The target is Nuclear protein SET: MFEVKECKYGKGIFATRDIKKGELIHEAPVIIAPRTEYKYLKNTMFMDYVFWWGKDNKDCALALGYGSLFNHSYKPNALYKHDFERKTINFFAHTPIEAGEEILINYNYDPDDDSPIWFDLI

The starting binder is a nanobody: QLQLVESGGGLVQAGGSMRLSCAASGTIADLLVGWHRQAPGKQRELVAKINDDIASYDDSVKGRFTISRDNTKNTVYLQMNSLKVEDTAVYYCAAGLGFRGTIDYWGQGTQVTVSS

Modelled complex:
């Protein structure tokens, strides 16, 4: 369904076939660090890769498998959802994705959220 | 729910100095905080950020601008020295936990105008 490629800003996830809207792309199990460990992560490169987790969004979730390798777009073709019961982050096609396209999510969670992120100017 | 309110902007001569303040409605001690700016017709750009005691600056402002914060007053500062006409912009305070580079809170902006 997809493959990892080296690209301009590091690794990215690319479709190897056409993917239909709503199709499950990846179910990533997470390792969850409690909020008390945030202070050890917040000055590291790993904050660029962890997702929020928990009731108040302060716990840190490291998505395993390929879950931490999806890159950002303000016009994403994919989205992600937390599954708090299964302890996964699941990635779905937001729009149809053609073979060879990079699979992109909005790091702000909502595909339509165009709020700037810290990375825009790097 | 955290609100950020910028102040201290205005008109200043090139070569002058100005200090911006950003008052937060709650604690910022555990947050990544920073300043962005948006010049007319340009995209919003990062100027400076600070996490604990570690500050980072855009190359265009290094050595001229200093970011700091006072956690007891929940306030972020941007000291701007040796101002240039190119520094003219709306300056925005920003804050958040920084998961995947995200910014959780924005201020309304304060105008800085540097005249030659």
């Amino acid at each position: 369904m997809f493959e990892v490629k080296e690209c301009k800003y590091g690794k990215g996830i690319f479709a190897t076939r056409d993917i239909k809207k709503g199709e499950l792309i990846h179910e990533a199990p997470v390792i969850i660090a409690p909020r008390t460990e945030y202070k050890y992560l917040k000055n590291t490169m790993f904050m660029d890769y962890v997702f929020w987790w928990g009731k108040d969004n302060k716990d840190c979730a490291l998505a395993l498998g390929y879950g931490s390798l999806f890159n950002h777009s303000y016009k994403p073709n994919a989205l992600y959802k937390h599954d708090f019961e299964r302890k996964t982050i699941n990635f779905f096609a937001h729009t149809p994705i053609e073979a060879g396209e990079e699979i992109l999510i909005n790091y702000n969670y909502d595909p339509d959220d165009d709020s700037p992120i810290w990375f825009d100017l790097i | 729910q955290l609100q950020l309110v910028e102040s201290g902007g205005g008109l200043v001569q090139a070569g002058g100095s100005m200090r911006l303040s950003c008052a937060a409605s709650g604690t910022i001690a555990d947050l990544l905080v920073g300043w962005h700016r948006q010049a007319p017709g340009k995209q919003r750009e990062l100027v400076a950020k600070i996490n604990d005691d570690i500050a980072s600056y855009d190359d265009s402002v290094k050595g001229r601008f200093t970011i700091s914060r006072d956690n007891t007053k929940n306030t972020v500062y941007l000291q701007m020295n040796s101002l240039k006409v190119e520094d003219t912009a709306v300056y925005y305070c920003a804050a958040g936990l920084g998961f995947r580079g995200t910014i959780d809170y924005w201020g309304q902006g304060t105008q800085v105008t540097v005249s030659s």

Numbering runs sequentially along each chain, with no antibody scheme. The site has two main parts. The binder's CDR3 lays F99 and R100 along the target's M47 to W52, a stretch running from helix into strand, and sets L97 against the target's Y38. The target's W118, on another helix, is surrounded by binder residues from the framework and all three CDRs. In addition, CDR2 makes polar contacts with the target's K42 and N43. Every structure and binding effect here is computed rather than measured.

The first step changes the binder by T102P, and predicted binding improves. The CDR3 threonine lies against the target's Y107 and hydrogen-bonds through its backbone to W118; proline gives up both and meets the target's W52 and N108. The binder's K49 also gains a hydrogen bond to the W118 backbone. Proline restricts the main chain, so it may hold the loop in a shape that suits the site. This becomes the working design.

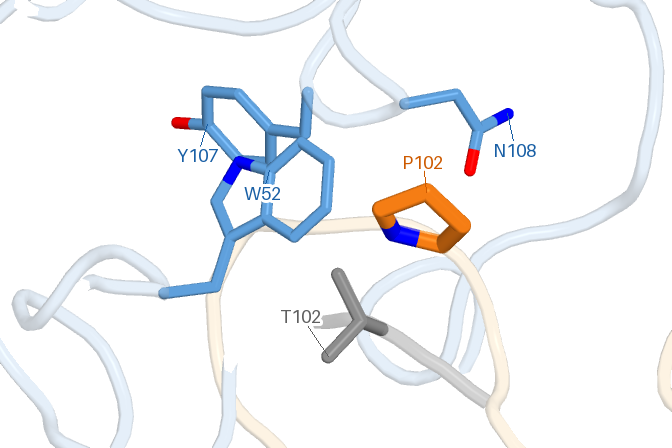
T102P with the old binder laid onto the new pose, showing the old side chain in gray, the new in orange and target W52, Y107 and N108 in blue. Dashes in these pictures mark polar contacts in a single prediction; some don't hold up in repeat predictions, and the text doesn't count them.

Checked in silico, G96E looks like a large downgrade. The CDR3 glycine only grazes the target's Y38 and W118, whereas glutamate lies against W118 and hydrogen-bonds to it. The binder's R100, however, loses the target's F119. Crowding a charge beside the tryptophan may cost more than the new bond returns.

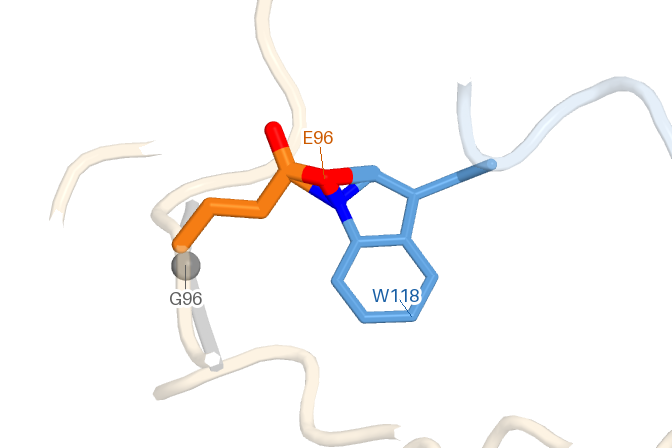
G96E beside the target's W118.

For this binder, L31I is predicted to help binding. The CDR1 leucine brushes the target's Y38, and isoleucine brushes both R35 and Y38. Such faint contacts do not explain the gain. The mutation is carried forward.

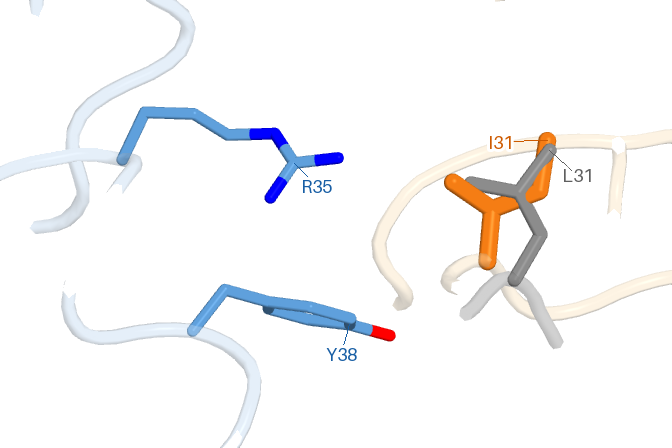
L31I with target residues R35 and Y38.

Next come P102K, I103M and D104W together, predicted to bind far more loosely than the working design. Lysine trades proline's contacts with the target's W52 and N108 for a salt bridge to D113. Methionine loses isoleucine's hold on the target's W118, and tryptophan reaches W118 at the price of a salt bridge to the target's K58. The binder's K49 and S56 also leave the target's L121. No single mutation can be blamed, and none is kept.

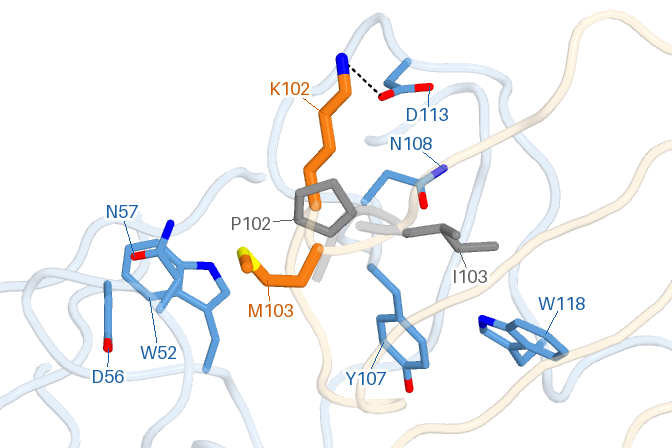
P102K and I103M among target residues W52, N108, D113 and W118.

The binder is changed by L32I, N51I and L97F, and computed binding strengthens. In CDR1, position 32 stays against the target's W118. In CDR2, position 51 exchanges a hydrogen bond to the target's K42 backbone for packing against Y38 and K42. In CDR3, phenylalanine keeps the target's R35 and Y38 but loses K58 and a backbone hydrogen bond to Y38. Binder F99 meanwhile gains the target's R35 and leaves M47, W52 and D59. Better nonpolar cover around Y38 could explain the result, though the effects cannot be separated. All three join the working design.

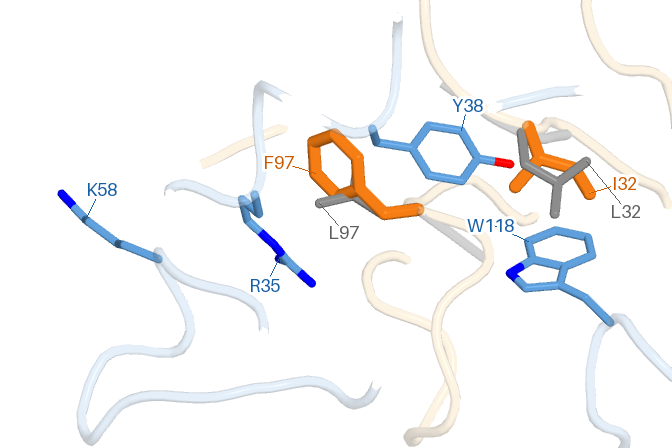
L97F and L32I with target residues R35, Y38, K58 and W118.

Modelled next, F99W looks like a downgrade. Phenylalanine sits among the target's R35, Y38, V50, F51 and C60; the larger indole leaves R35 and adds M47, W52, K58 and D59. But the binder's D104 loses its salt bridge to R35, and its D30 and D52 stop packing against the target's K39 and K42. The bigger ring seems to fit at its neighbours' expense.

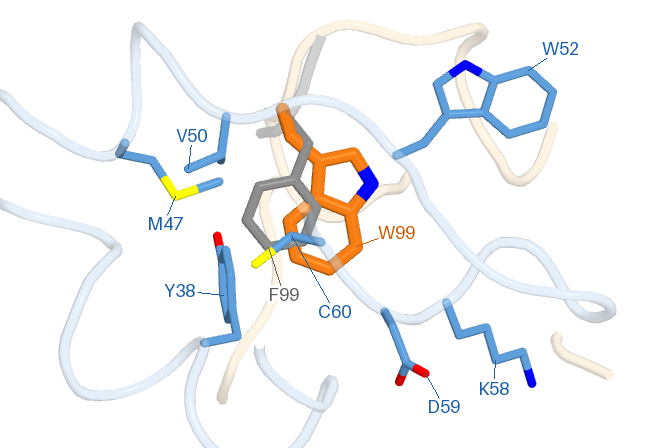
F99W among target residues Y38, M47, V50, W52, K58, D59 and C60.

F97Y is binding-neutral in the prediction. Either ring rests against the target's R35 and Y38, and tyrosine's added backbone hydrogen bond to the target's W118 brings no evident benefit. Phenylalanine stays.

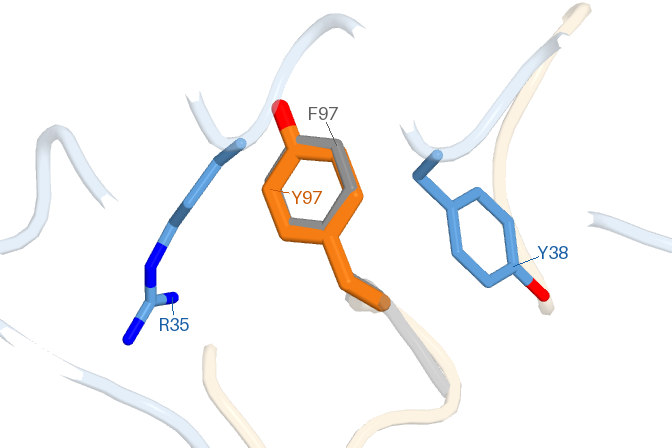
F97Y against the target's R35 and Y38.

With V33F, binding is expected to be looser than in the working design. Both side chains at this CDR1 position merely skim the target's W118, so the effect is probably indirect. Some contacts form elsewhere, but the binder's A94 loses W118, and its F99 and D104 both lose the target's R35.

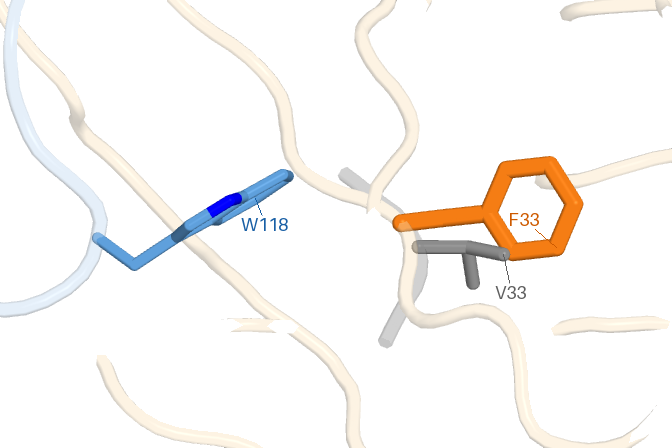
V33F near the target's W118.

The next step is G101L, and a large predicted impairment follows. Leucine preserves glycine's main-chain hydrogen bond with the target's Y107 and adds contact with W52, while the binder's F99 comes off the target's F51. This part of CDR3 may need glycine's small size or its unusual backbone angles.

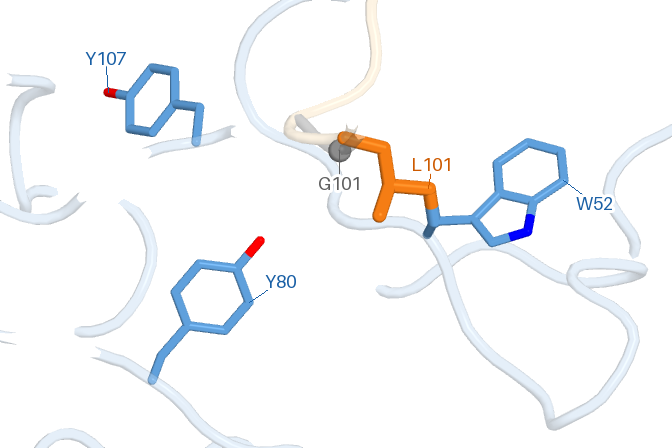
G101L with target residues W52, Y80 and Y107.

In silico, R100L looks like a downgrade. Leucine retains most of arginine's packing, including the target's Y49, F51, Y107 and F119, and the main-chain pairing with V50 and W52. Its side chain cannot, however, hydrogen-bond to the backbone of the target's D48 and S68. That polar anchoring is the likely loss.

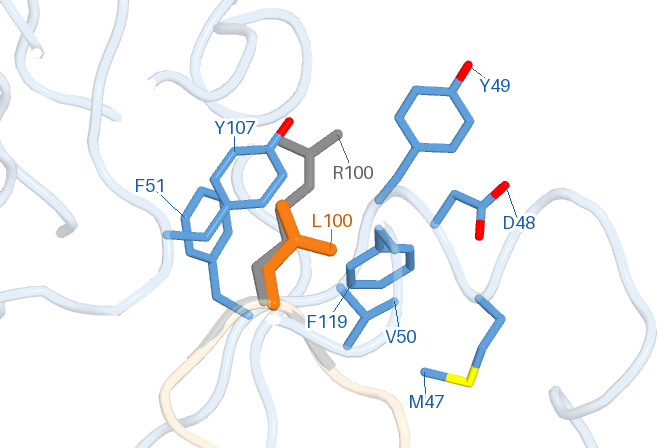
R100L among target residues D48, Y49, V50, F51, Y107 and F119.

For this binder, I51T is computed to be neutral. The smaller threonine keeps the target's K42 and lets go of Y38, while binder F99 picks up the target's M47. Reaching Y38 from here appears dispensable, but the working design retains isoleucine.

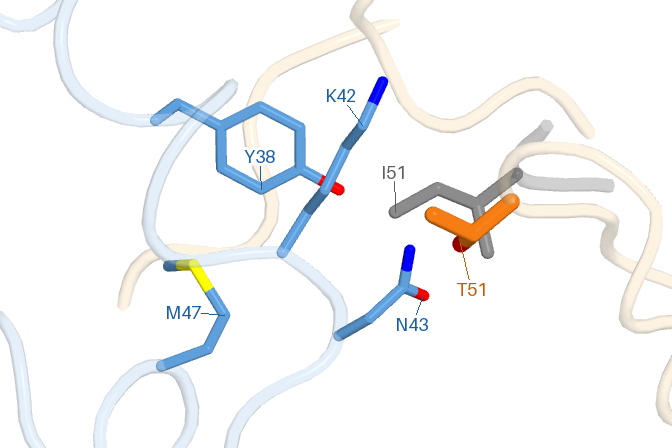
I51T with target residues Y38, K42, N43 and M47.

A94V is, by prediction, probably indistinguishable from the working design. At the base of CDR3, alanine and valine both touch the target's W118, and binder F99 gains the target's W52. There seems to be room for a little more bulk but no reward for it, and alanine stays.

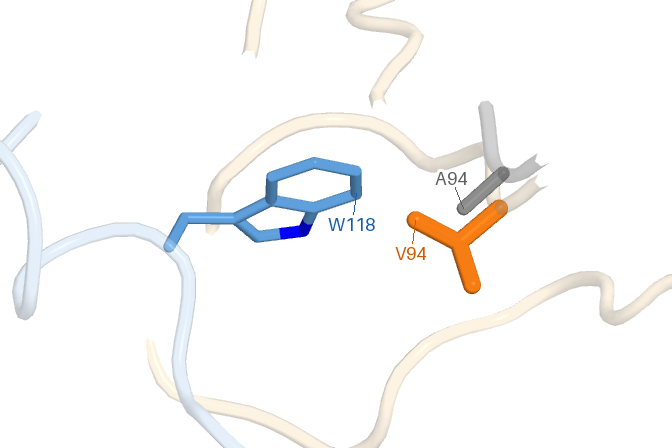
A94V beside the target's W118.

The same position is changed by A94F, and modelled binding falls sharply. Phenylalanine also touches the target's W118, but the binder's L46 and K49 lose their packing against it, and framework R44 loses the target's P116. A ring this large probably wedges that target segment away from the nanobody's body.

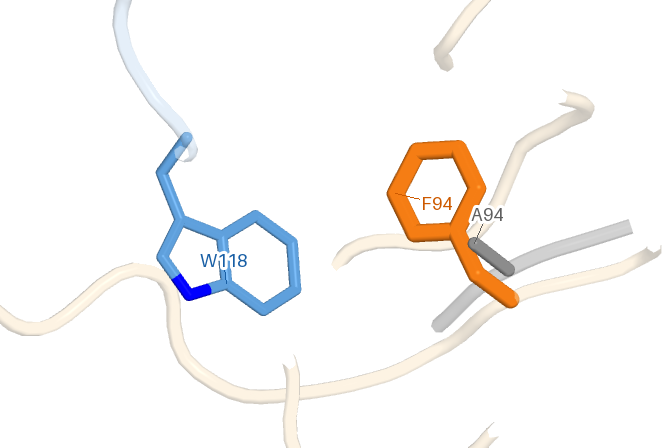
A94F beside the target's W118.

Checked computationally, F99Y looks like a wash. Tyrosine holds the target's V50 and F51 while exchanging R35, Y38 and C60 for W52 and K58. A few contacts lapse elsewhere, including binder A94 with target W118. The changes apparently balance, and phenylalanine remains.

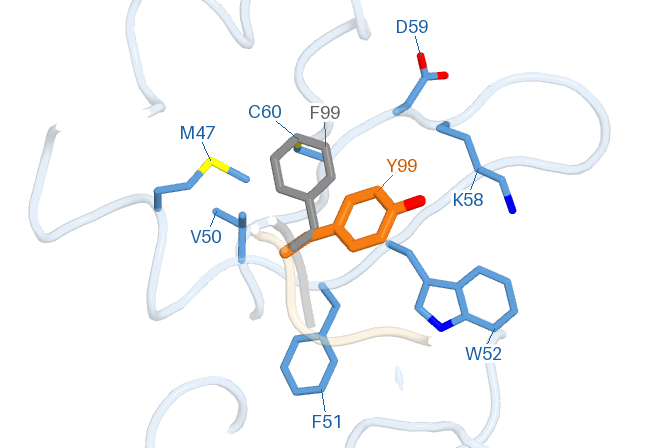
F99Y among target residues V50, F51, W52, K58 and C60.

I54T is predicted neither to help nor to hinder binding. The CDR2 isoleucine leans on the target's N43, whereas threonine finds no lasting partner, which suggests that this contact contributes little. The working design is unchanged.

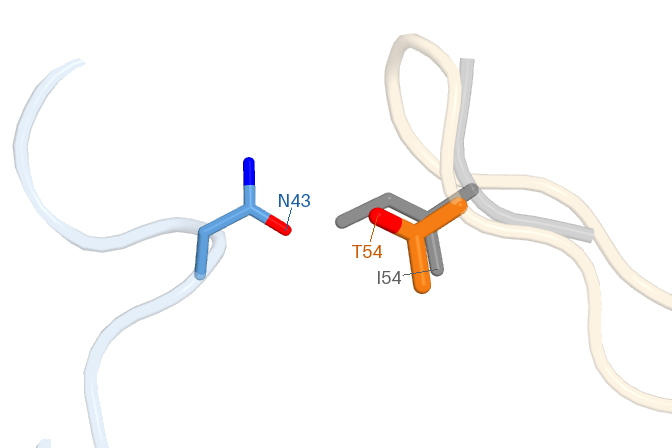
I54T near the target's N43.

Combining I32W, F97L and I103F gives far looser predicted binding than the working design. Position 32 still meets the target's W118, and leucine keeps the target's R35 and Y38 while restoring the backbone hydrogen bond to Y38. Position 103 leaves W118 for the target's W52 and N57, and framework Q43 loses its hydrogen bond to the target's D114. The larger aromatics may disturb the fit around W118, but no mutation is isolated here.

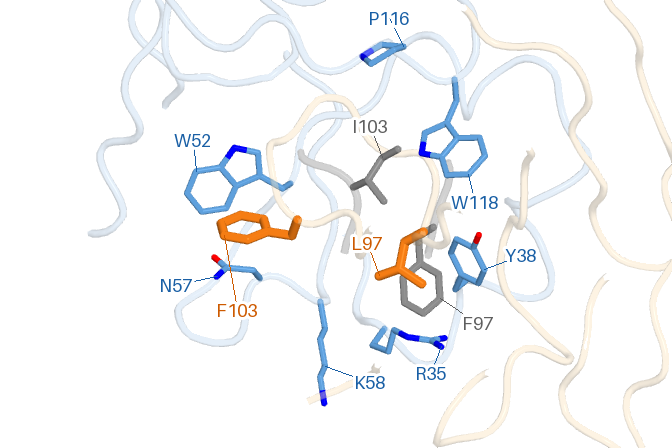
F97L and I103F with target residues R35, Y38, W52, N57 and W118.

The binder is changed by P102I, and predicted binding is greatly impaired. Isoleucine keeps the target's N108, loses W52, and recovers the Y107 contact and the backbone hydrogen bond to W118 that threonine makes. The binder's Q43 and K49 lose their hydrogen bonds to the target's D114 and W118. Since both β-branched residues fare worse than proline, its ring probably matters more than hydrophobicity alone.

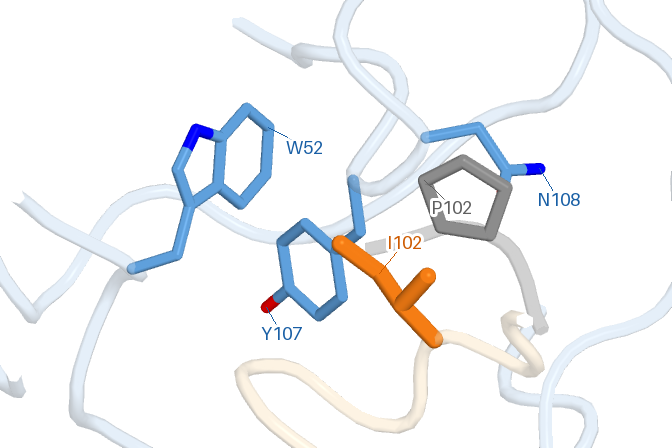
P102I with target residues W52, Y107 and N108, the old binder laid onto the new pose.

The best design overall carries L31I, L32I, N51I, L97F and T102P. It is predicted to bind far better than the start, and its interface is modelled with confidence.

Its sequence is: QLQLVESGGGLVQAGGSMRLSCAASGTIADIIVGWHRQAPGKQRELVAKIIDDIASYDDSVKGRFTISRDNTKNTVYLQMNSLKVEDTAVYYCAAGFGFRGPIDYWGQGTQVTVSS

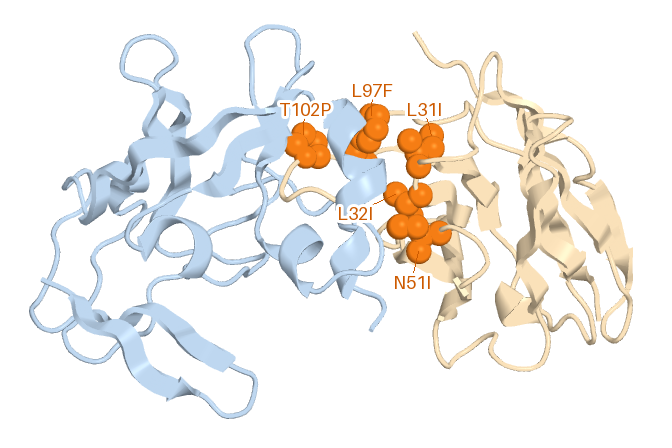
The whole final complex, with the target pale blue, the binder pale orange and the side chains that differ from the start as orange spheres.

Against this target, the predictions favor a CDR3 that pairs its backbone with the target's V50, W52 and Y107. In the binder, that means phenylalanine or tyrosine at 99, arginine at 100 to bond to the target's main chain, glycine at 101 and proline at 102. They also favor a close collar around the target's W118, formed by the binder's I32, L46, K49 and I103 with alanine or valine at 94. Facing the target's R35 and Y38, phenylalanine and tyrosine serve equally at binder position 97, and isoleucine is preferred to leucine at 31. Binder positions 51 and 54 are more forgiving, each accepting threonine.

The predictions disfavor glutamate at binder position 96, phenylalanine at 33 or 94, tryptophan at 99, and swapping R100, G101 or P102 for branched aliphatic residues. Extra bulk often adds a contact locally while undoing others, so a mutation is best judged across the whole interface.